# Reading binder substitutions against a DUF3592 protein

A tryptophan stands out on the target, with the tail of the starting binder gathered around its broad ring. The target is a DUF3592 domain-containing protein from Hyphomicrobiales, possibly just one domain of it, and the binder is a 64-residue miniprotein with two helices. All structures and binding effects here are model predictions, not experimental findings.

Target sequence: MTMTRTATAPISPRRRQWRSYAACVVALGLLFLGRGAWDAVEATQFALHGIVTDARVVGITIVPEGRGRMGRYARVRYVVADGKPIIATTEDRVDNLKIGDALRVSYLSTDPESVRQAADAGTLGAWSWLTLGLGLVISLTGVLWLRRLRRQPI

Starting binder: SEEAEKIIKIIKLAAALVVVILELAEEEEEEGGGHHHHESEEKGRIALSLLAKIFELYLDIAPP

The two are predicted to dock like this:
Amino acid sequence: MTMTRTATAPISPRRRQWRSYAACVVALGLLFLGRGAWDAVEATQFALHGIVTDARVVGITIVPEGRGRMGRYARVRYVVADGKPIIATTEDRVDNLKIGDALRVSYLSTDPESVRQAADAGTLGAWSWLTLGLGLVISLTGVLWLRRLRRQPI
Amino acid sequence: SEEAEKIIKIIKLAAALVVVILELAEEEEEEGGGHHHHESEEKGRIALSLLAKIFELYLDIAPP
């Protein structure tokens, strides 16, 4: 029976717990970056393939968005470049549009049923920029934290 | 506006989070000299609390 015990343990439960927290921080930051990247890809599609045309509001769709909020979207009618009439729901929220109102929209040449208000079609909104910024900051902070937690292996 | 106020608050909380985590990382680097385990645990919990609040406010202003 050996009575020799190593006083050195592998990583303590507390240090392993901190490594887990730092990894969660990195994972959360990457999720924010992923959402922001998706928004940027969609904005780029409209910047490259968007065609601006005149449209009319033919309906308003109200969608519950959670946390007691309601999102307001317009069903719009427009004619695509080949002359075909299309009715589709805007992908972006509308504020003060009523049925019968005219507006300018941008639709994708590659998917003409994908339509946004022309004013903001190829750009990122404030929330999307915040998502990218938070993702970057949180990810970098988590990586730095993880790197420091790994510098002292036993 | 209310939305802008929430964005500003998120930015302030994110700055505080970065500061807390960097302080935590520096304390862990110097652990052999100081014996500051209570402070490290508290700062870790503060960092997670800040993240939770940031996420709460973020979802509060999120589009669908």
């Amino acid at each position: 029976m050996t009575m020799t015990r190593t006083a050195t343990a592998p990583i303590s439960p507390r240090r392993r717990q901190w490594r887990s927290y730092a990894a969660c921080v990195v994972a959360l930051g990457l999720l924010f970056l992923g959402r922001g990247a998706w928004d940027a890809v969609e904005a780029t599609q409209f910047a490259l393939h968007g065609i601006v045309t005149d449209a009319r509001v033919v309906g308003i769709t109200i969608v519950p968005e959670g946390r007691g909020r309601m999102g307001r979207y317009a069903r719009v009618r427009y004619v695509v470049a080949d002359g075909k009439p299309i009715i589709a729901t805007t992908e972006d929220r509308v504020d003060n549009l009523k049925i019968g109102d005219a507006l300018r929209v941008s639709y994708l040449s590659t998917d003409p049923e994908s339509v946004r208000q022309a004013a903001d079609a190829g750009t990122l909104g404030a929330w999307s920029w915040l998502t990218l910024g938070l993702g970057l900051v949180i990810s970098l902070t988590g990586v730095l934290w993880l790197r420091r937690l790994r510098r002292q292996p036993i | 506006s209310e939305e802008a106020e929430k964005i500003i608050k998120i930015i302030k909380l994110a700055a505080a989070l970065v500061v807390v985590i960097l302080e935590l990382a520096e304390e862990e680097e110097e652990e052999g000299g100081g014996h500051h385990h209570h402070e490290s645990e508290e700062k870790g919990r503060i960092a997670l609390s800040l993240l939770a609040k940031i996420f709460e406010l973020y979802l509060d202003i999120a589009p669908p």

That tryptophan is the target's W127. Nearby lie a largely nonpolar patch (F32, L130, T131 and L134) and a pair of arginines, R67 and R69. Toward the other end of the site are W18, W145 and more arginines. Substitutions are always in the binder, and each mutant is made from and compared with the incumbent, the leading design at that point.

## L51N and Y58F

After L51N and Y58F together, does predicted binding go down?

Result: Yes, it goes down, and the incumbent stays.

Both positions are in the binder's second helix. L51 only grazes the target's L28, whereas asparagine meets the target's V25 and L28 and hydrogen-bonds to the backbone of its C24. Y58 rests against the target's F32, W127, T131 and L134 and hydrogen-bonds to T131. Phenylalanine, lacking the hydroxyl, loses that bond and the L134 contact. Other contacts shift too, so the decline cannot be assigned to either substitution from this mutant alone.

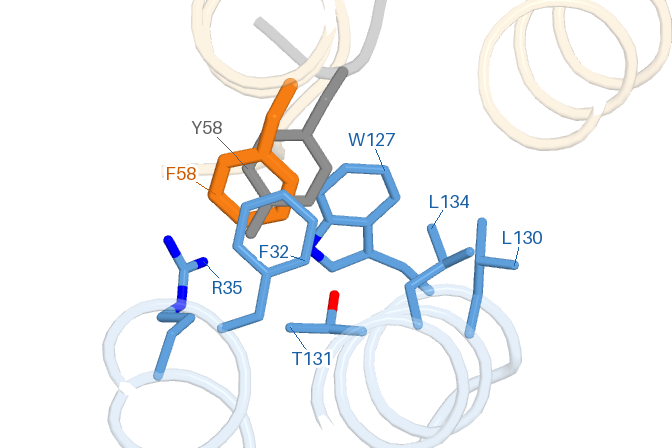
Y58F near the target's F32, W127, T131 and L134, with the old side chain in gray, the new one in orange and target residues in blue. Only one of the repeated predictions is pictured each time, with dashes for its possible hydrogen bonds; only those that persist from model to model count as bonds in the text.

## Y58F

Does Y58F alone strengthen or weaken the predicted complex?

Result: It weakens it greatly.

The binder can no longer be placed on the target with confidence. Only the hydroxyl is removed, which suggests that its bond to the target's T131 helps fix the ring within the nonpolar patch. Adding L51N appears to soften the loss, perhaps through asparagine's backbone bond.

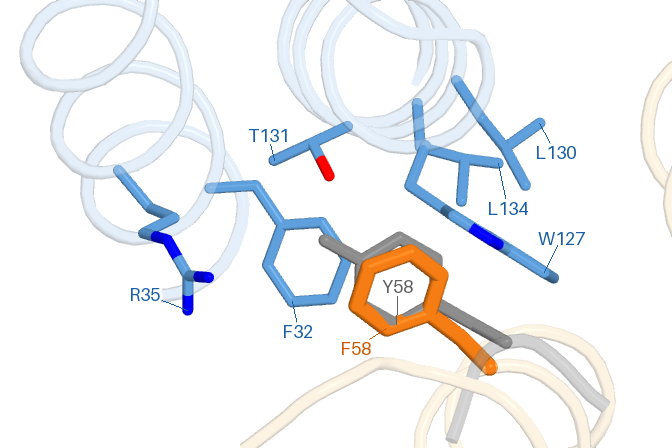
Y58F with the target's F32, W127, T131 and L134.

## V18Y

Suppose someone swaps in V18Y. Is that a predicted upgrade for binding?

Result: No, it is a large downgrade.

V18, in the binder's first helix, lightly brushes the target's V137 and T141. Tyrosine might seem a way to fill out that contact, but the mutant has no reliable docked arrangement. A plausible inference is that the ring is too bulky for the space between the helices.

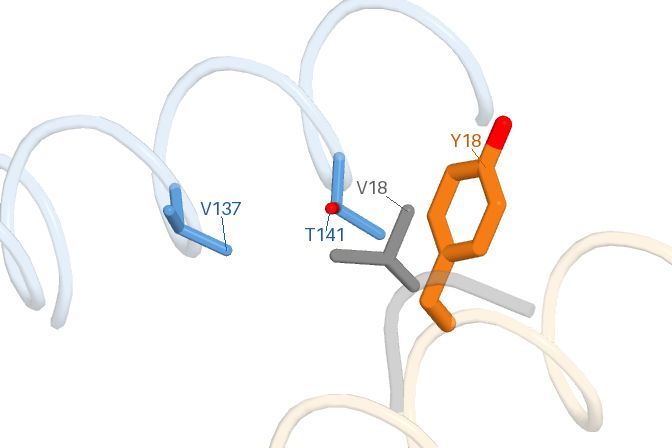
V18Y beside the target's V137 and T141.

## L59E

If we introduce L59E, should we expect the binder to improve?

Result: No, expect a steep decline.

Late in the second helix, L59 leans on the target's R67, while its backbone hydrogen-bonds to the target's R69. Glutamate could in principle pair with either arginine, yet the placement becomes uncertain. Arginine has a hydrocarbon stem as well as a charged tip, and leucine's nonpolar contact may matter more here than another charge.

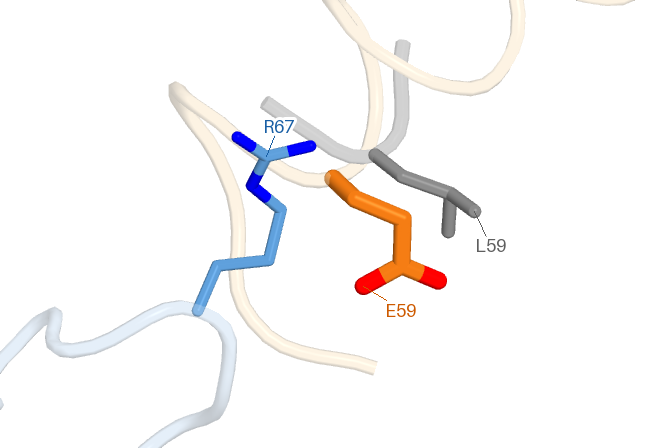
L59E next to the target's R67.

## P64Y

With P64Y, does predicted binding to the target fall?

Result: Yes, it falls sharply.

P64, the binder's last residue, sits against the target's E65. With tyrosine there, no trustworthy complex emerges. Proline restricts the backbone, so the substitution may loosen the tail as well as adding bulk that is hard to accommodate.

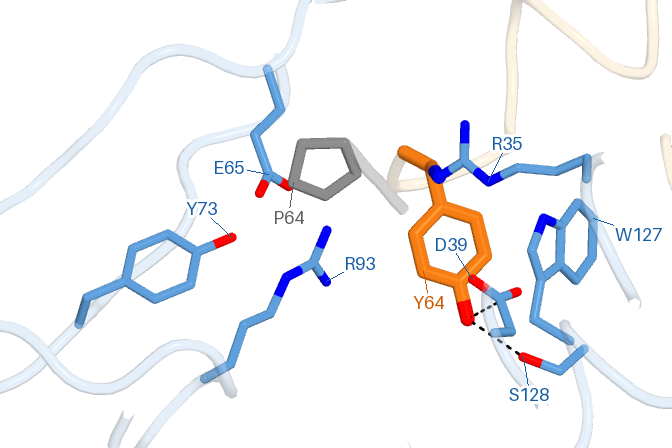
P64Y among target residues including E65, Y73, R93 and W127.

## E29R and Y58F

Do E29R and Y58F together strengthen or weaken the modelled complex?

Result: They weaken it severely.

E29, in the first helix, forms salt bridges with the target's R148 and R151. Arginine would bring like charges together, while Y58F again removes the hydroxyl that bonds to the target's T131. The mutant has no dependable placement. Since Y58F does that by itself, the cost of the charge reversal remains unknown.

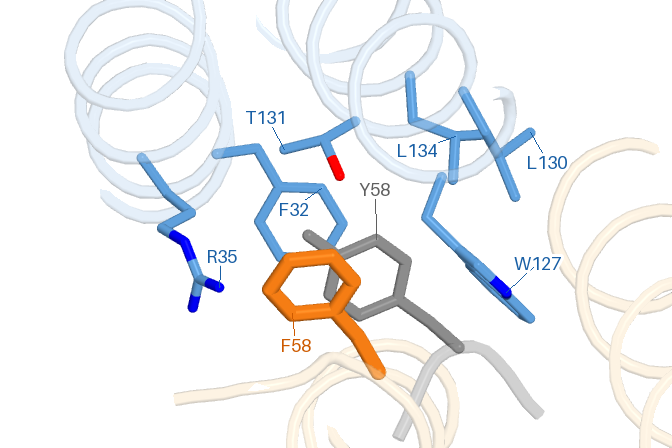
The Y58F substitution of this pair, with the target's F32, W127, T131 and L134.

## L59F and P63R

Suppose L59F and P63R are swapped in together. Is that an upgrade for predicted binding?

Result: No, it is a major downgrade.

The incumbent sets L59 against the target's R67, and P63, in the tail, against the target's W127. The mutant's docking is unresolved. Phenylalanine may fit poorly in leucine's place, or arginine may disturb the tail and bring positive charge too near the target's arginines. The pair does not separate these possibilities.

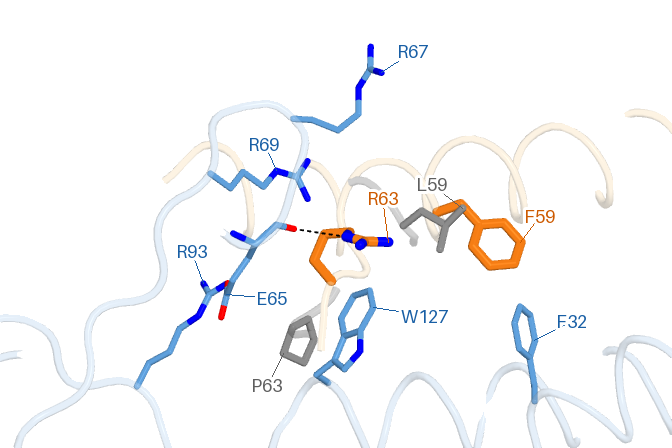
L59F and P63R with target residues including R67, R69, R93 and W127.

## D60E

Should we expect D60E to improve the binder?

Result: No, expect a large decline.

D60, near the end of the second helix, makes a salt bridge with the target's R67 and a backbone hydrogen bond to its R69. Glutamate keeps the charge and adds just one methylene, yet a credible complex is lost. The position seems to depend on geometry as well as charge.

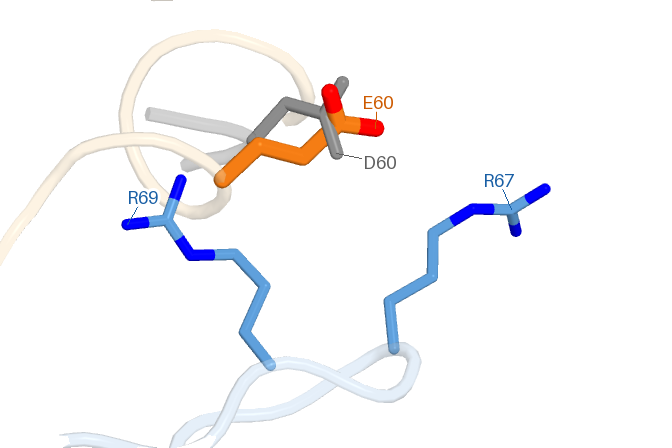
D60E beside the target's R67 and R69.

## D60V

After D60V, does predicted binding go down?

Result: Yes, it plainly does, though less than with D60E.

Valine cannot form the salt bridge to the target's R67, and this mutant's position is also uncertain. Taken together, the substitutions suggest a need for aspartate's combination of short reach and negative charge. The contacts do not explain why valine costs less than glutamate.

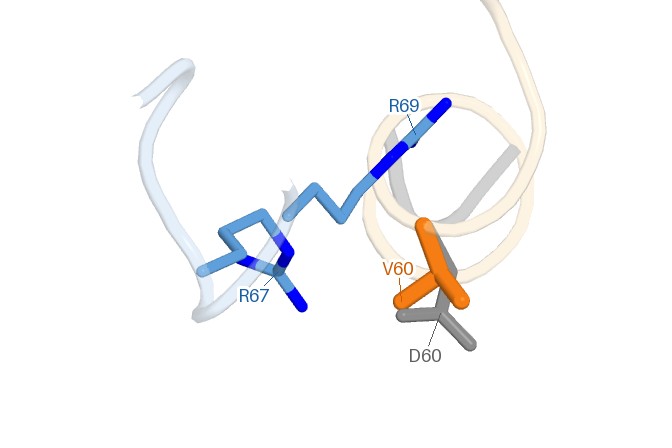
D60V beside the target's R67 and R69.

## P63W

Does P63W strengthen or weaken the predicted complex?

Result: It weakens it substantially.

P63 lies against the target's W127, a common pairing of proline with an aromatic ring. Tryptophan offers more surface, but leaves the binder without a convincing placement. Proline's compact shape and constrained backbone probably suit this spot, a reading that also fits the earlier mutant containing P63R.

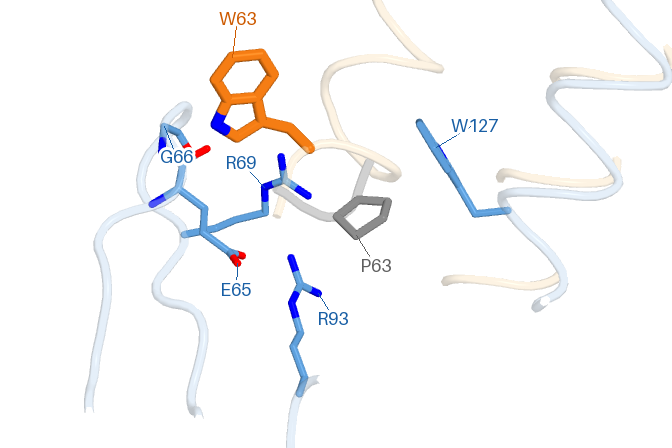
P63W, laid onto the earlier design's pose, with target residues including E65, R69, R93 and W127.

## A25G

Suppose someone swaps in A25G. Is that a predicted upgrade?

Result: No, it is a large downgrade.

The methyl group of A25, in the first helix, touches the target's W145. Glycine removes it, and the docking becomes unreliable. Glycine also tends to destabilize helices, so the loss may reflect both missing contact and a less steady scaffold.

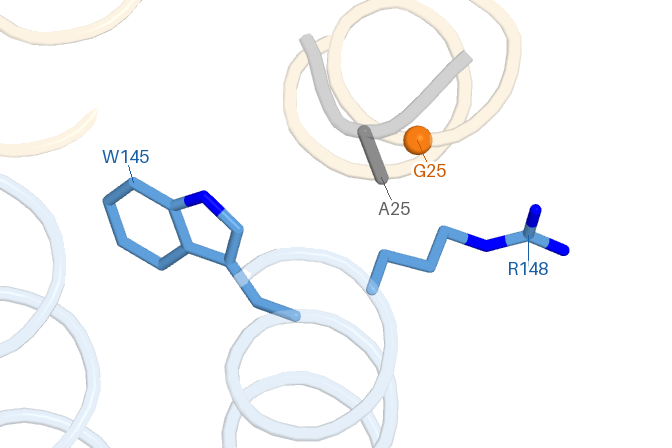
A25G, laid onto the earlier design's pose, near the target's W145 and R148.

## Y58K

If we introduce Y58K, should we expect better binding?

Result: No, expect a severe decline.

Lysine replaces the ring that contacts the target's F32, W127, T131 and L134 with a flexible, charged chain, and no well-defined complex results. Lysine can donate hydrogen bonds, but is probably ill suited to such nonpolar surroundings. Alongside Y58F, this suggests that the site favors a ring and hydroxyl together.

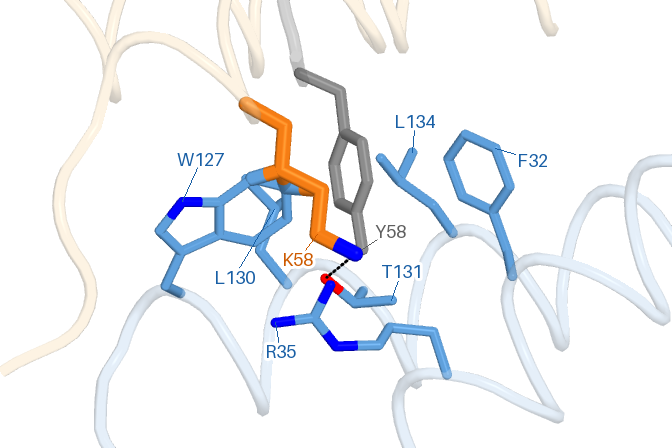
Y58K with the target's F32, W127, T131 and L134.

## G44L

After G44L, does predicted binding to the target drop?

Result: No, it rises instead, and this mutant becomes the incumbent.

G44, in the second helix, hardly reaches the target's W18. Leucine nestles against both W18 and the target's Y21, and at the far end the binder's P64 gains contact with the target's R93. Leucine likely fills vacant space beside the aromatic rings, and it also favors a helix more than glycine does.

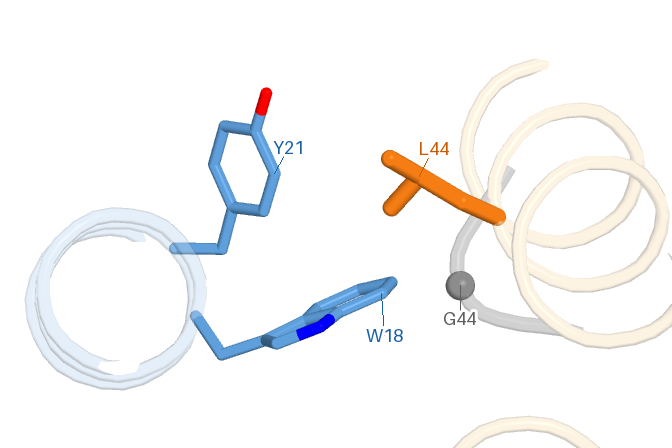
G44L with the target's W18 and Y21.

## E5K and E56D

Do E5K and E56D, added to G44L, strengthen or weaken the modelled complex?

Result: They strengthen it, and both are carried forward.

Position 5, in the first helix, has no lasting contact with the target as either glutamate or lysine. In the second helix, E56 only skims the target's R67, whereas the shorter aspartate forms a salt bridge with it. The backbone of the binder's A62 also gains a hydrogen bond to the target's R93. The salt bridge is a tempting explanation, but neither substitution is tested alone, so the gain belongs to the pair.

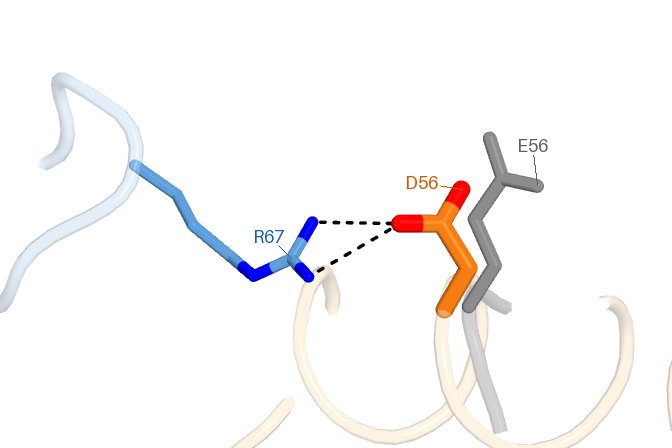
E56D beside the target's R67.

## E28Q

Suppose E28Q is swapped into this incumbent. Is that an upgrade for predicted binding?

Result: Yes, it is an upgrade, and Q28 is kept.

In the incumbent, E28 of the first helix contacts the target's W18 and L149 and hydrogen-bonds to W18. Glutamine keeps both contacts but hydrogen-bonds to the target's W145 instead. A neutral amide may be easier to tuck among these nonpolar side chains than a carboxylate, which is costly to remove from water.

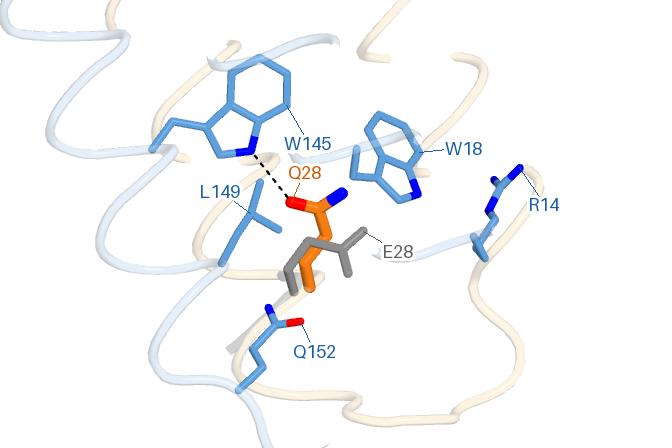
E28Q with target residues including W18, W145 and L149.

## H37D

If we introduce H37D, should we expect the binder to improve?

Result: No, expect no meaningful change, so the incumbent stays.

H37, early in the second helix, has only glancing contact with the target's R14. Aspartate settles against that arginine and forms a salt bridge. The bridge may add little because water competes for both charges, or because the binder's E41 already pairs with R14.

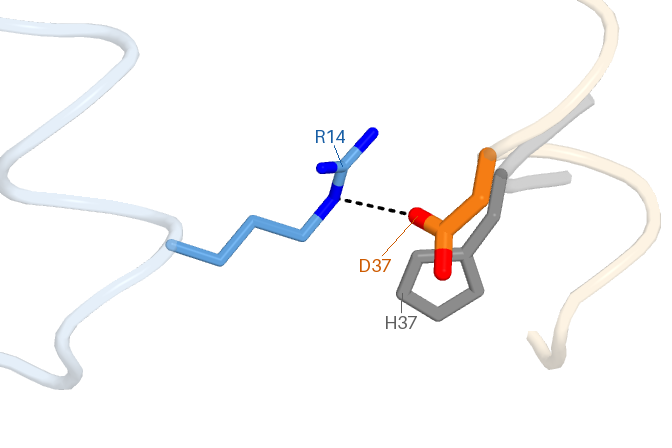
H37D next to the target's R14.

## The final design

The best design carries E5K, E28Q, G44L and E56D. Its predicted binding is far better than that of the starting binder, and its interface is modelled with confidence.

Final binder: SEEAKKIIKIIKLAAALVVVILELAEEQEEEGGGHHHHESEEKLRIALSLLAKIFDLYLDIAPP

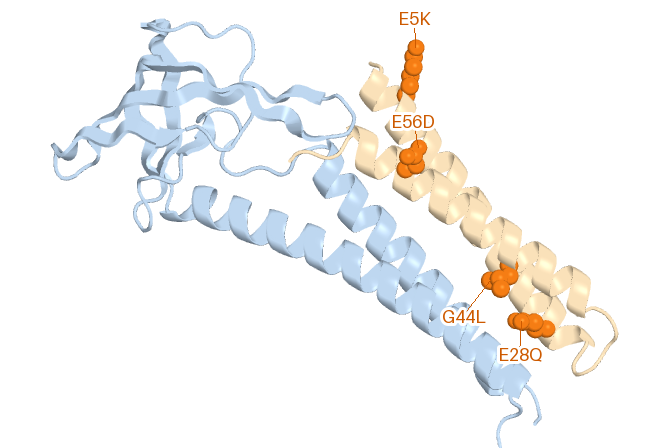
The whole final complex, with the target in pale blue, the binder in pale orange and side chains that differ from the start as orange spheres.

## What this target wants

Around the target's W127, the predictions favor keeping the binder's Y58, with its ring in the nonpolar patch and its hydroxyl bonded to the target's T131. They also favor compact prolines at binder positions 63 and 64. Beside the target's R67, they prefer leucine at 59 and aspartate at 60, with D56 supported only in combination with K5.

At the other end, the predictions favor binder L44 against the target's W18 and Y21, neutral Q28 between its W18 and W145, and A25 against its W145. The binder's I7, I10, I21 and L24 supply further nonpolar contact, while E29 and E41 pair with the target's R148 and R14, though none of these is tested alone.

The predictions disfavor large aromatics at binder positions 18, 63 and 64, glycine at 25, phenylalanine or lysine at 58, glutamate at 59, and glutamate or valine at 60. Opposite charge alone does not assure a predicted gain on this arginine-rich site, where a side chain's length and shape appear to matter too.